The target is ribosomal protein S18 acetylase RimI.

Target sequence: MDVGRAGPQDVAHLAHLLWLNGTPDQQAQQDAASFTTDLAAWWADHVGSHVAFLARPARSDAVGMAWLALLPRVPRPGATARLSADIQSVFVLPRQRGAGIGTALVRAATDHAVRLGAARVTVHSSTRAVPVYERLGFASSRQLMQTPPEQIRGAGAQPSGPPSLPPMPPPPPNC

Starting minibinder sequence: SDRELTKALILLYAKVMVLDKDPKVTKEQVREQIREAARGIAEATNPELKAFFIDIRALHRALDAQV

All structures and effects on binding described here are computed predictions, plausible but not measured.

## Mutant 1: Arg3Glu + Leu9Tyr + Ile10Val

All three substitutions lie in binder helix 1, where Arg3 touches target Val47, Leu9 touches target Pro8, and Ile10 sits among target Pro8, Val11, Ala40 and Trp43. The mutant ranks far worse than the starting design, which remains the running best. It has no reliably predicted position on the target. Shortening Ile10 may loosen the hydrophobic packing, but that effect cannot be separated from the other two.

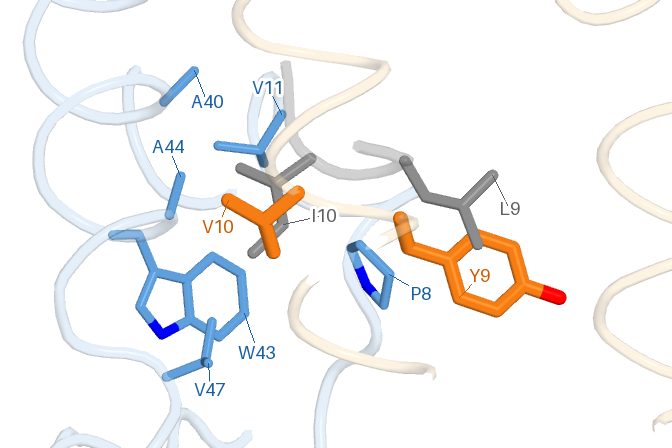
Ile10Val and Leu9Tyr near target Pro8, Val11, Ala40 and Trp43, with old side chains in gray, new ones in orange and target residues in blue. Here and below, any dashes link polar atoms that lie close in one sampled model; the discussion ignores those that don't recur across predictions.

## Mutant 2: Ile10Tyr

Here binder Ile10 changes alone, in its nonpolar site on target Pro8, Val11, Ala40 and Trp43. The result ranks far worse than the running best. Its placement on the target is uncertain, possibly because a long aromatic side chain with a polar hydroxyl fits poorly where compact isoleucine sat.

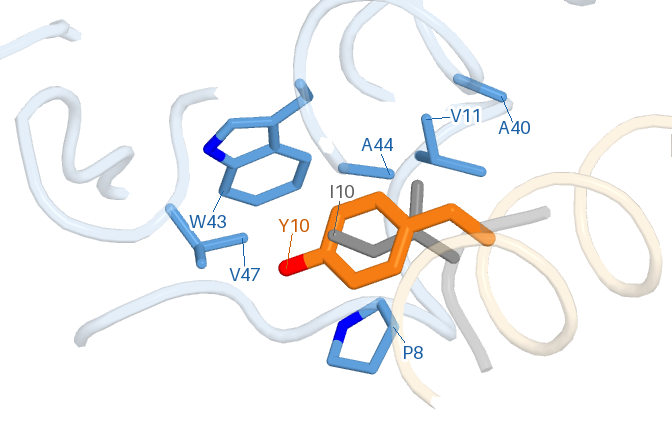
Ile10Tyr with target Pro8, Val11, Ala40, Trp43, Ala44 and Val47.

## Mutant 3: Leu59Lys

Binder Leu59, in helix 3, makes no consistent contact with the target. With lysine in its place the design ranks better and becomes the running best. Lys59 has no lasting target partner either, so contacts do not explain the gain. A charged side chain may simply suit this part of the binder better than a hydrophobic one.

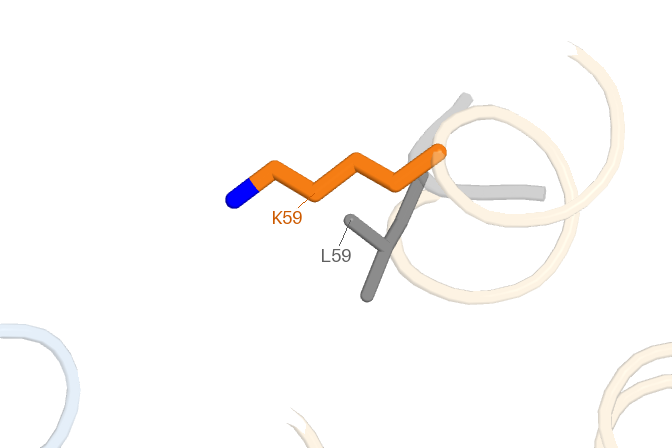
Leu59Lys, with the old binder overlaid on the new pose and no target residue close enough to draw.

## Mutant 4: Ile56Val

This substitution removes one carbon from binder Ile56, another helix 3 residue without a regular target contact. The mutant ranks far worse and is dropped. Val56 also stays off the target. One possible explanation is that the larger side chain supports the packing between the binder's own helices.

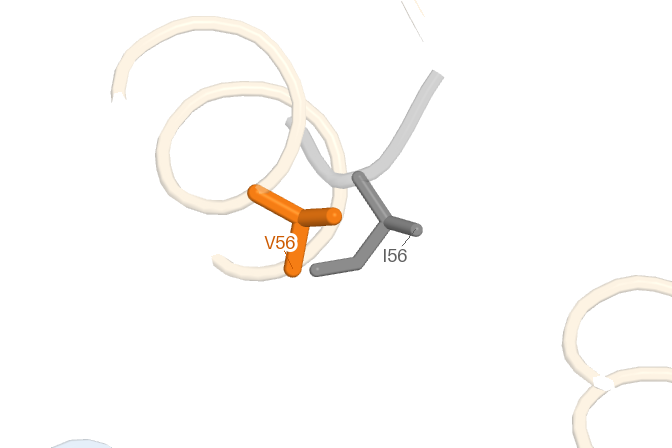
Ile56Val, with no target residue within drawing range.

## Mutant 5: Met17Ala

Binder Met17, in helix 1, rests against target Ala12. Trimming it to alanine gives a design that ranks worse than the running best. Ala17 only grazes Ala12, which suggests that this small hydrophobic contact is worth something in the present background.

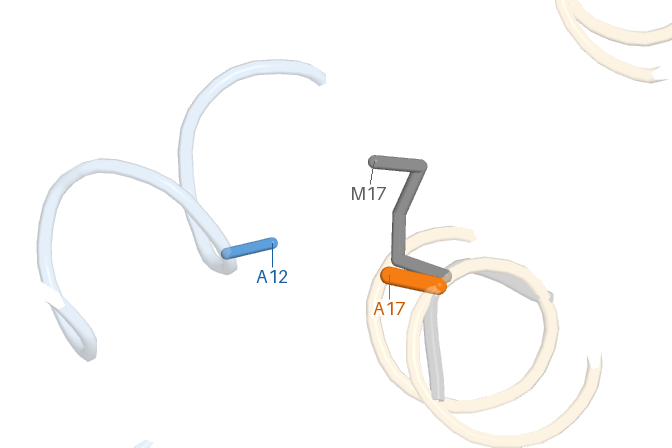
Met17Ala beside target Ala12.

## Mutant 6: Leu11Gly

Leu11 of binder helix 1 covers Ala40 and Ala44 on a target helix. The glycine mutant ranks far worse, and the prediction finds no dependable arrangement of the complex. Glycine probably costs twice, by leaving the alanine methyl groups uncovered and by making the binder helix more flexible.

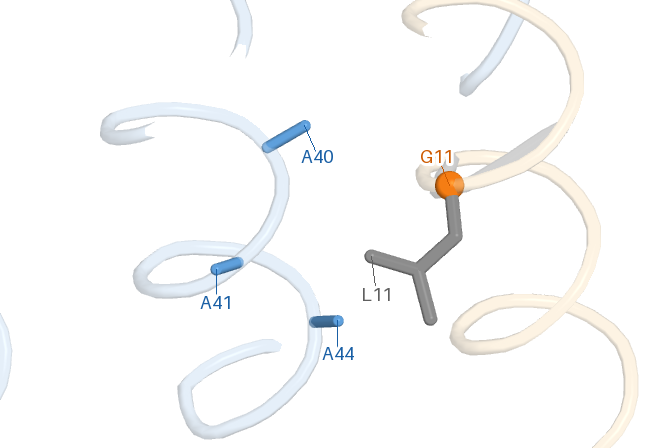
Leu11Gly opposite target Ala40, Ala41 and Ala44.

## Mutant 7: Lys7Arg + Lys15Ala + Val25Ala

Binder Lys7 lies along target Ala44 and Val47, whereas binder Lys15 (helix 1) and Val25 (a loop) have no persistent target partners. Together the substitutions rank far worse than the running best. The complex is too uncertain for new contacts to be assigned, and the loss could arise at the interface, within the binder's fold, or both.

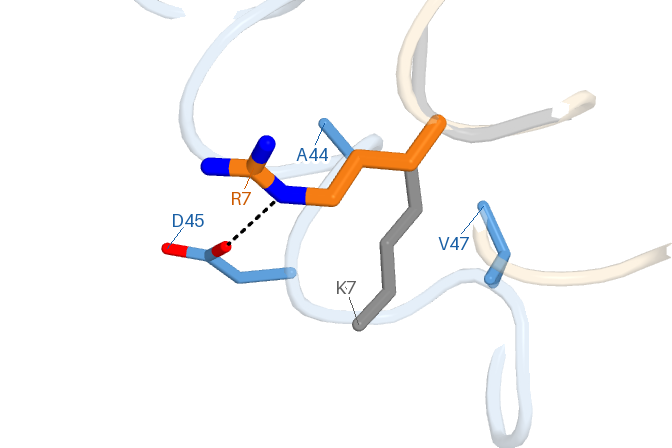
Lys7Arg near target Ala44, Asp45 and Val47.

## Mutant 8: Lys7Val

Valine replaces the helix 1 lysine that contacts target Ala44 and Val47. This mutant ranks worse and is not kept. Val7 retains both partners, but binder Ile10 loses its contact with target Val11. The short, branched side chain may alter how the helix sits, and valine generally favors helices less than lysine does.

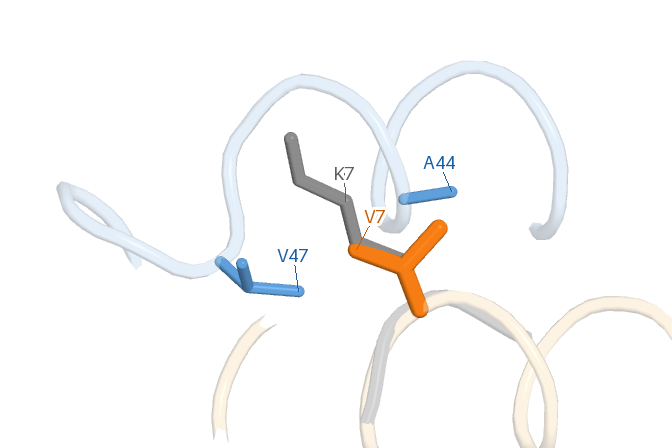
Lys7Val against target Ala44 and Val47.

## Mutant 9: Leu9Asn + Leu11Trp + Val18Tyr

Along binder helix 1, Leu9 meets target Pro8, Leu11 meets target Ala40 and Ala44, and Val18 meets target Ala33 and Thr36 in the starting complex. The triple mutant ranks far worse. No well-defined binding mode emerges. Two large aromatic groups may crowd the target helix while asparagine offers Pro8 little nonpolar surface, although their shares are unknown.

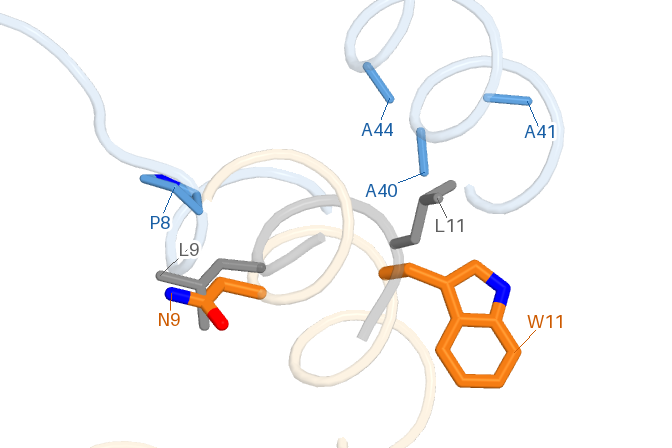
Leu11Trp and Leu9Asn, overlaid on the earlier design's pose, with target Pro8, Ala40, Ala41 and Ala44.

## Mutant 10: Thr6Gly + Lys7Leu + Leu11Pro

Binder Thr6 touches target Val47, Lys7 touches target Ala44 and Val47, and Leu11 touches target Ala40 and Ala44. Against the running best, this combination ranks far worse. Gly6 loses its hold on the target, Leu7 and Pro11 only brush the former partners, and binder Arg3 leaves target Val47. Glycine and proline both destabilize helices, so a disrupted helix 1 is a likely contributor.

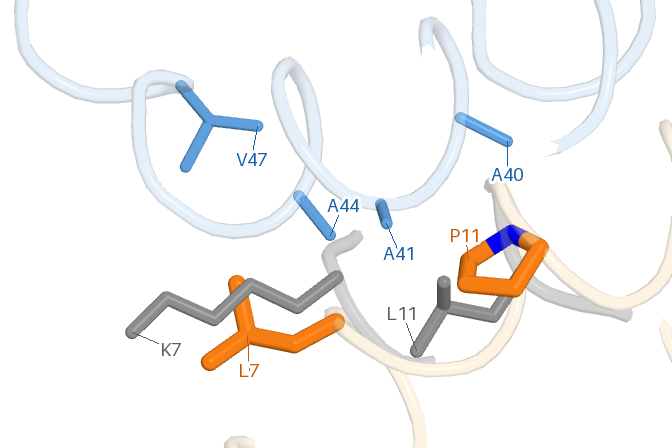
Leu11Pro and Lys7Leu facing target Ala40, Ala41, Ala44 and Val47.

## Mutant 11: Phe52Leu

Phe52 sits in binder helix 3 and makes no sustained contact with the target. The leucine mutant ranks far better and becomes the running best, now carrying Phe52Leu + Leu59Lys. Leu52 packs against target Pro8 and Gln9, which binder Tyr13 also contacts. The smaller, nonplanar side chain appears to fit where the ring does not, bringing helix 3 into the interface.

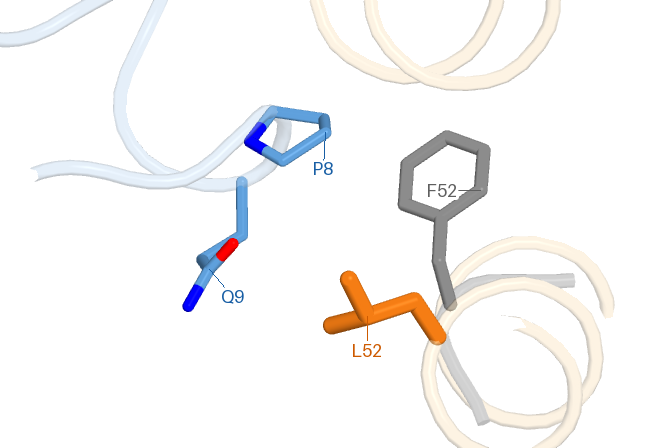
Phe52Leu at target Pro8 and Gln9, with the old binder overlaid on the new pose.

## Mutant 12: Ala38Ser

Serine adds a hydroxyl at binder position 38, in helix 2, where alanine has no regular target partner. The ranking is about the same, and the running best keeps alanine. Ser38 does not engage the target either, and the binder seems to tolerate this small change.

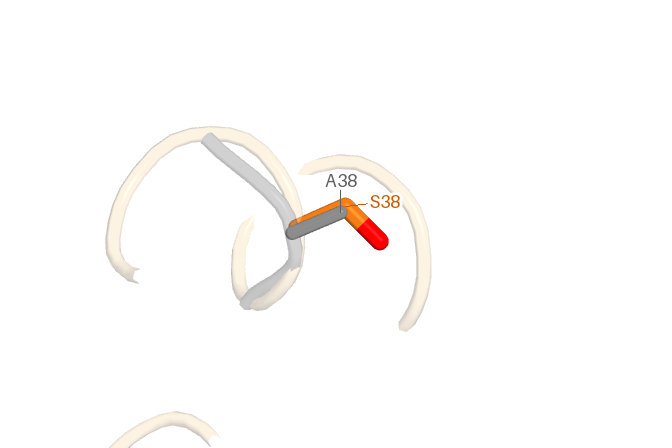
Ala38Ser, with no target residue near enough to show.

## Mutant 13: Asp20Glu

Binder Asp20, late in helix 1, has no stable contact with the target, and glutamate keeps its charge while adding a methylene. The mutant ranks far worse. Glu20 likewise lacks a target partner, so the interface offers no explanation. The shorter aspartate may help organize the end of the helix.

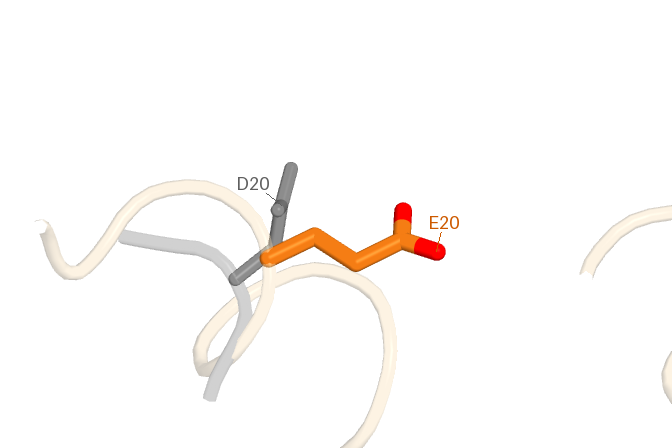
Asp20Glu, with no target residue close enough to appear.

## Mutant 14: Met17Gly

Glycine removes the side chain of binder Met17, which leans on target Ala12. This design ranks about level with the running best and is not carried forward. The Ala12 contact disappears, apparently at little cost, in contrast to mutant 5. The packing since added by Leu52 may make it dispensable.

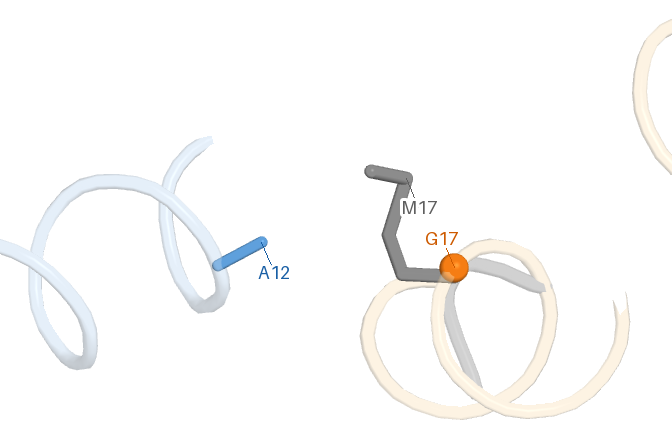
Met17Gly next to target Ala12.

## Mutant 15: Leu5Asp + Met17Ala + Asp64Leu

Of these binder residues only Met17 has a regular target partner, Ala12. Leu5 lies in helix 1 and Asp64 in helix 3. The mutant ranks better, and all three substitutions enter the running best. Ala17 makes only glancing contact with Ala12, while Asp5 and Leu64 stay off the target. Because Met17Ala alone ranks worse in an earlier background, the gain may come from effects of the other two within the binder, but neither is tested alone.

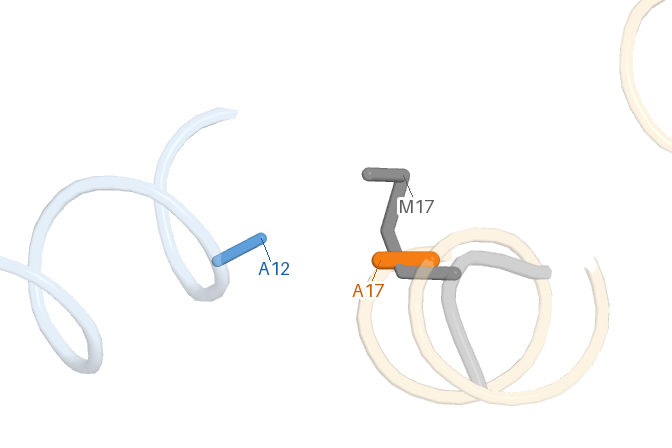
The Met17Ala substitution of this mutant, with target Ala12.

## Mutant 16: Lys50Arg

One positive side chain replaces another at binder Lys50, a helix 3 residue with no consistent target contact. The ranking is essentially unchanged, so lysine stays. Arg50 gains no target partner, and the conserved charge probably leaves the binder surface much as it was.

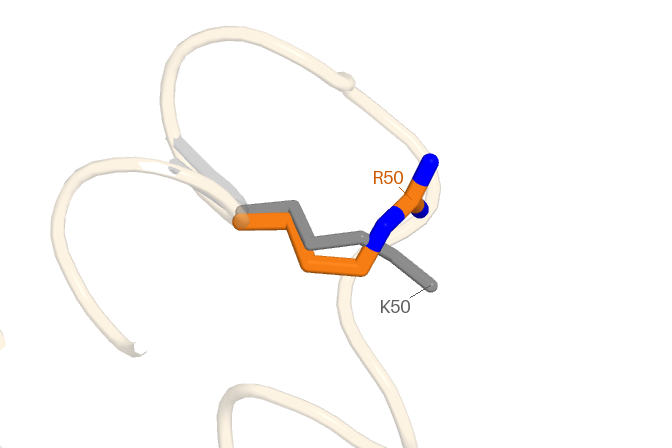
Lys50Arg, with no target residue in drawing range.

## Mutant 17: Leu9Asp + Leu11Ile + Tyr13His

In helix 1, binder Leu9 contacts target Pro8, Leu11 contacts target Ala40 and Ala44, and Tyr13 contacts target Pro8 and Gln9. This set ranks far worse than the running best. The binder shifts on the target. Asp9 still meets Pro8 and Ile11 adds target Ala41, but His13 keeps only Gln9, and binder Leu52 also loses Pro8. Poorer hydrophobic cover of the proline is a plausible cause, though no single substitution can be blamed.

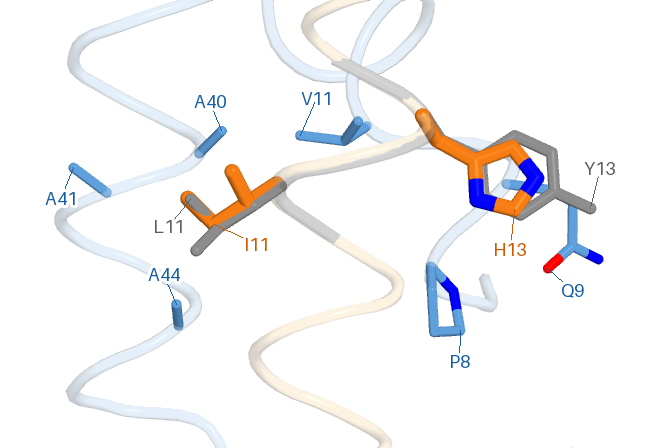
Tyr13His and Leu11Ile with target Pro8, Gln9, Val11, Ala40, Ala41 and Ala44.

## Mutant 18: Lys7Leu + Ile10Tyr + Leu11Met

Binder Lys7 lies on target Ala44 and Val47, Ile10 on target Pro8, Val11, Ala40 and Trp43, and Leu11 on target Ala40 and Ala44. With all three replaced, the design ranks far worse. Tyr10 keeps the old partners and adds target Ala44 and Val47, while Leu7 trades Val47, and Met11 trades Ala44, for target Ala41.

Elsewhere, binder Thr6 moves from target Val47 to Ala44, and binder Ala14 and Val18 gain target Thr36 and Ala33, respectively. Binder Arg3 loses target Val47, and binder Leu9 loses target Pro8. In line with mutant 2, the bulky tyrosine may unseat the helix, so added contacts need not mean a better fit.

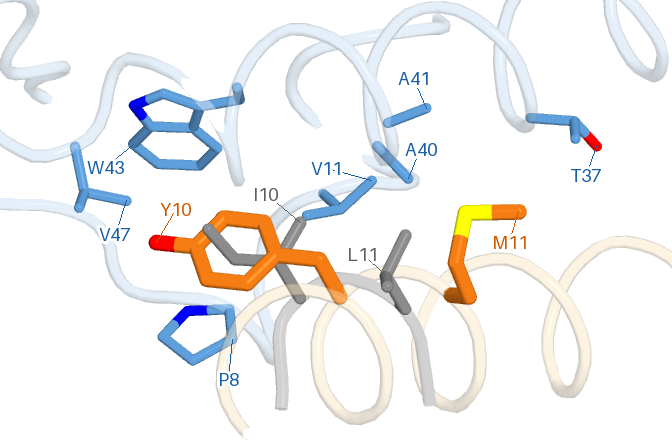
Ile10Tyr and Leu11Met among target Pro8, Val11, Thr37, Ala40, Ala41, Trp43 and Val47.

## Overall best and what the predictions favor

The overall best is mutant 15, which carries Leu5Asp + Met17Ala + Phe52Leu + Leu59Lys + Asp64Leu. It ranks far better than the starting design, and its interface is predicted with confidence.

Final sequence: SDREDTKALILLYAKVAVLDKDPKVTKEQVREQIREAARGIAEATNPELKALFIDIRAKHRALLAQV

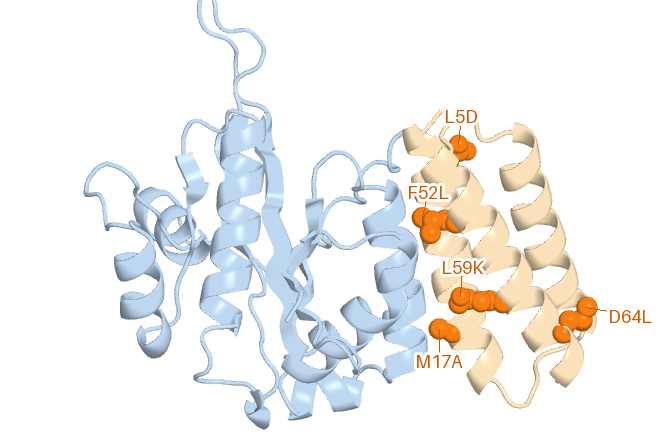
The whole final complex, with the target in pale blue, the binder in pale orange and side chains that differ from the start as orange spheres.

The predictions favor a binder that lays an intact helix across a largely nonpolar patch of RimI. At the center they favor medium-sized aliphatic side chains: binder Ile10 against target Pro8, Val11, Ala40 and Trp43, and binder Leu11 over target Ala40 and Ala44. Target Pro8 is best covered by binder Leu9, Tyr13 and Leu52, the last two also reaching target Gln9, and leucine is strongly preferred to phenylalanine at position 52. At one end, binder Arg3, Thr6 and Lys7 rest on target Val47, with long, flexible lysine preferred to valine at position 7. At the other, binder Val18 meets target Thr36, and position 17 can be small in designs that carry Leu52.

The predictions disfavor tyrosine at binder position 10 and glycine at position 11, along with combinations that put proline in helix 1 or polar residues around target Pro8. They also favor keeping binder Ile56 and Asp20 and placing lysine rather than leucine at position 59, although none of these makes a lasting contact with the target.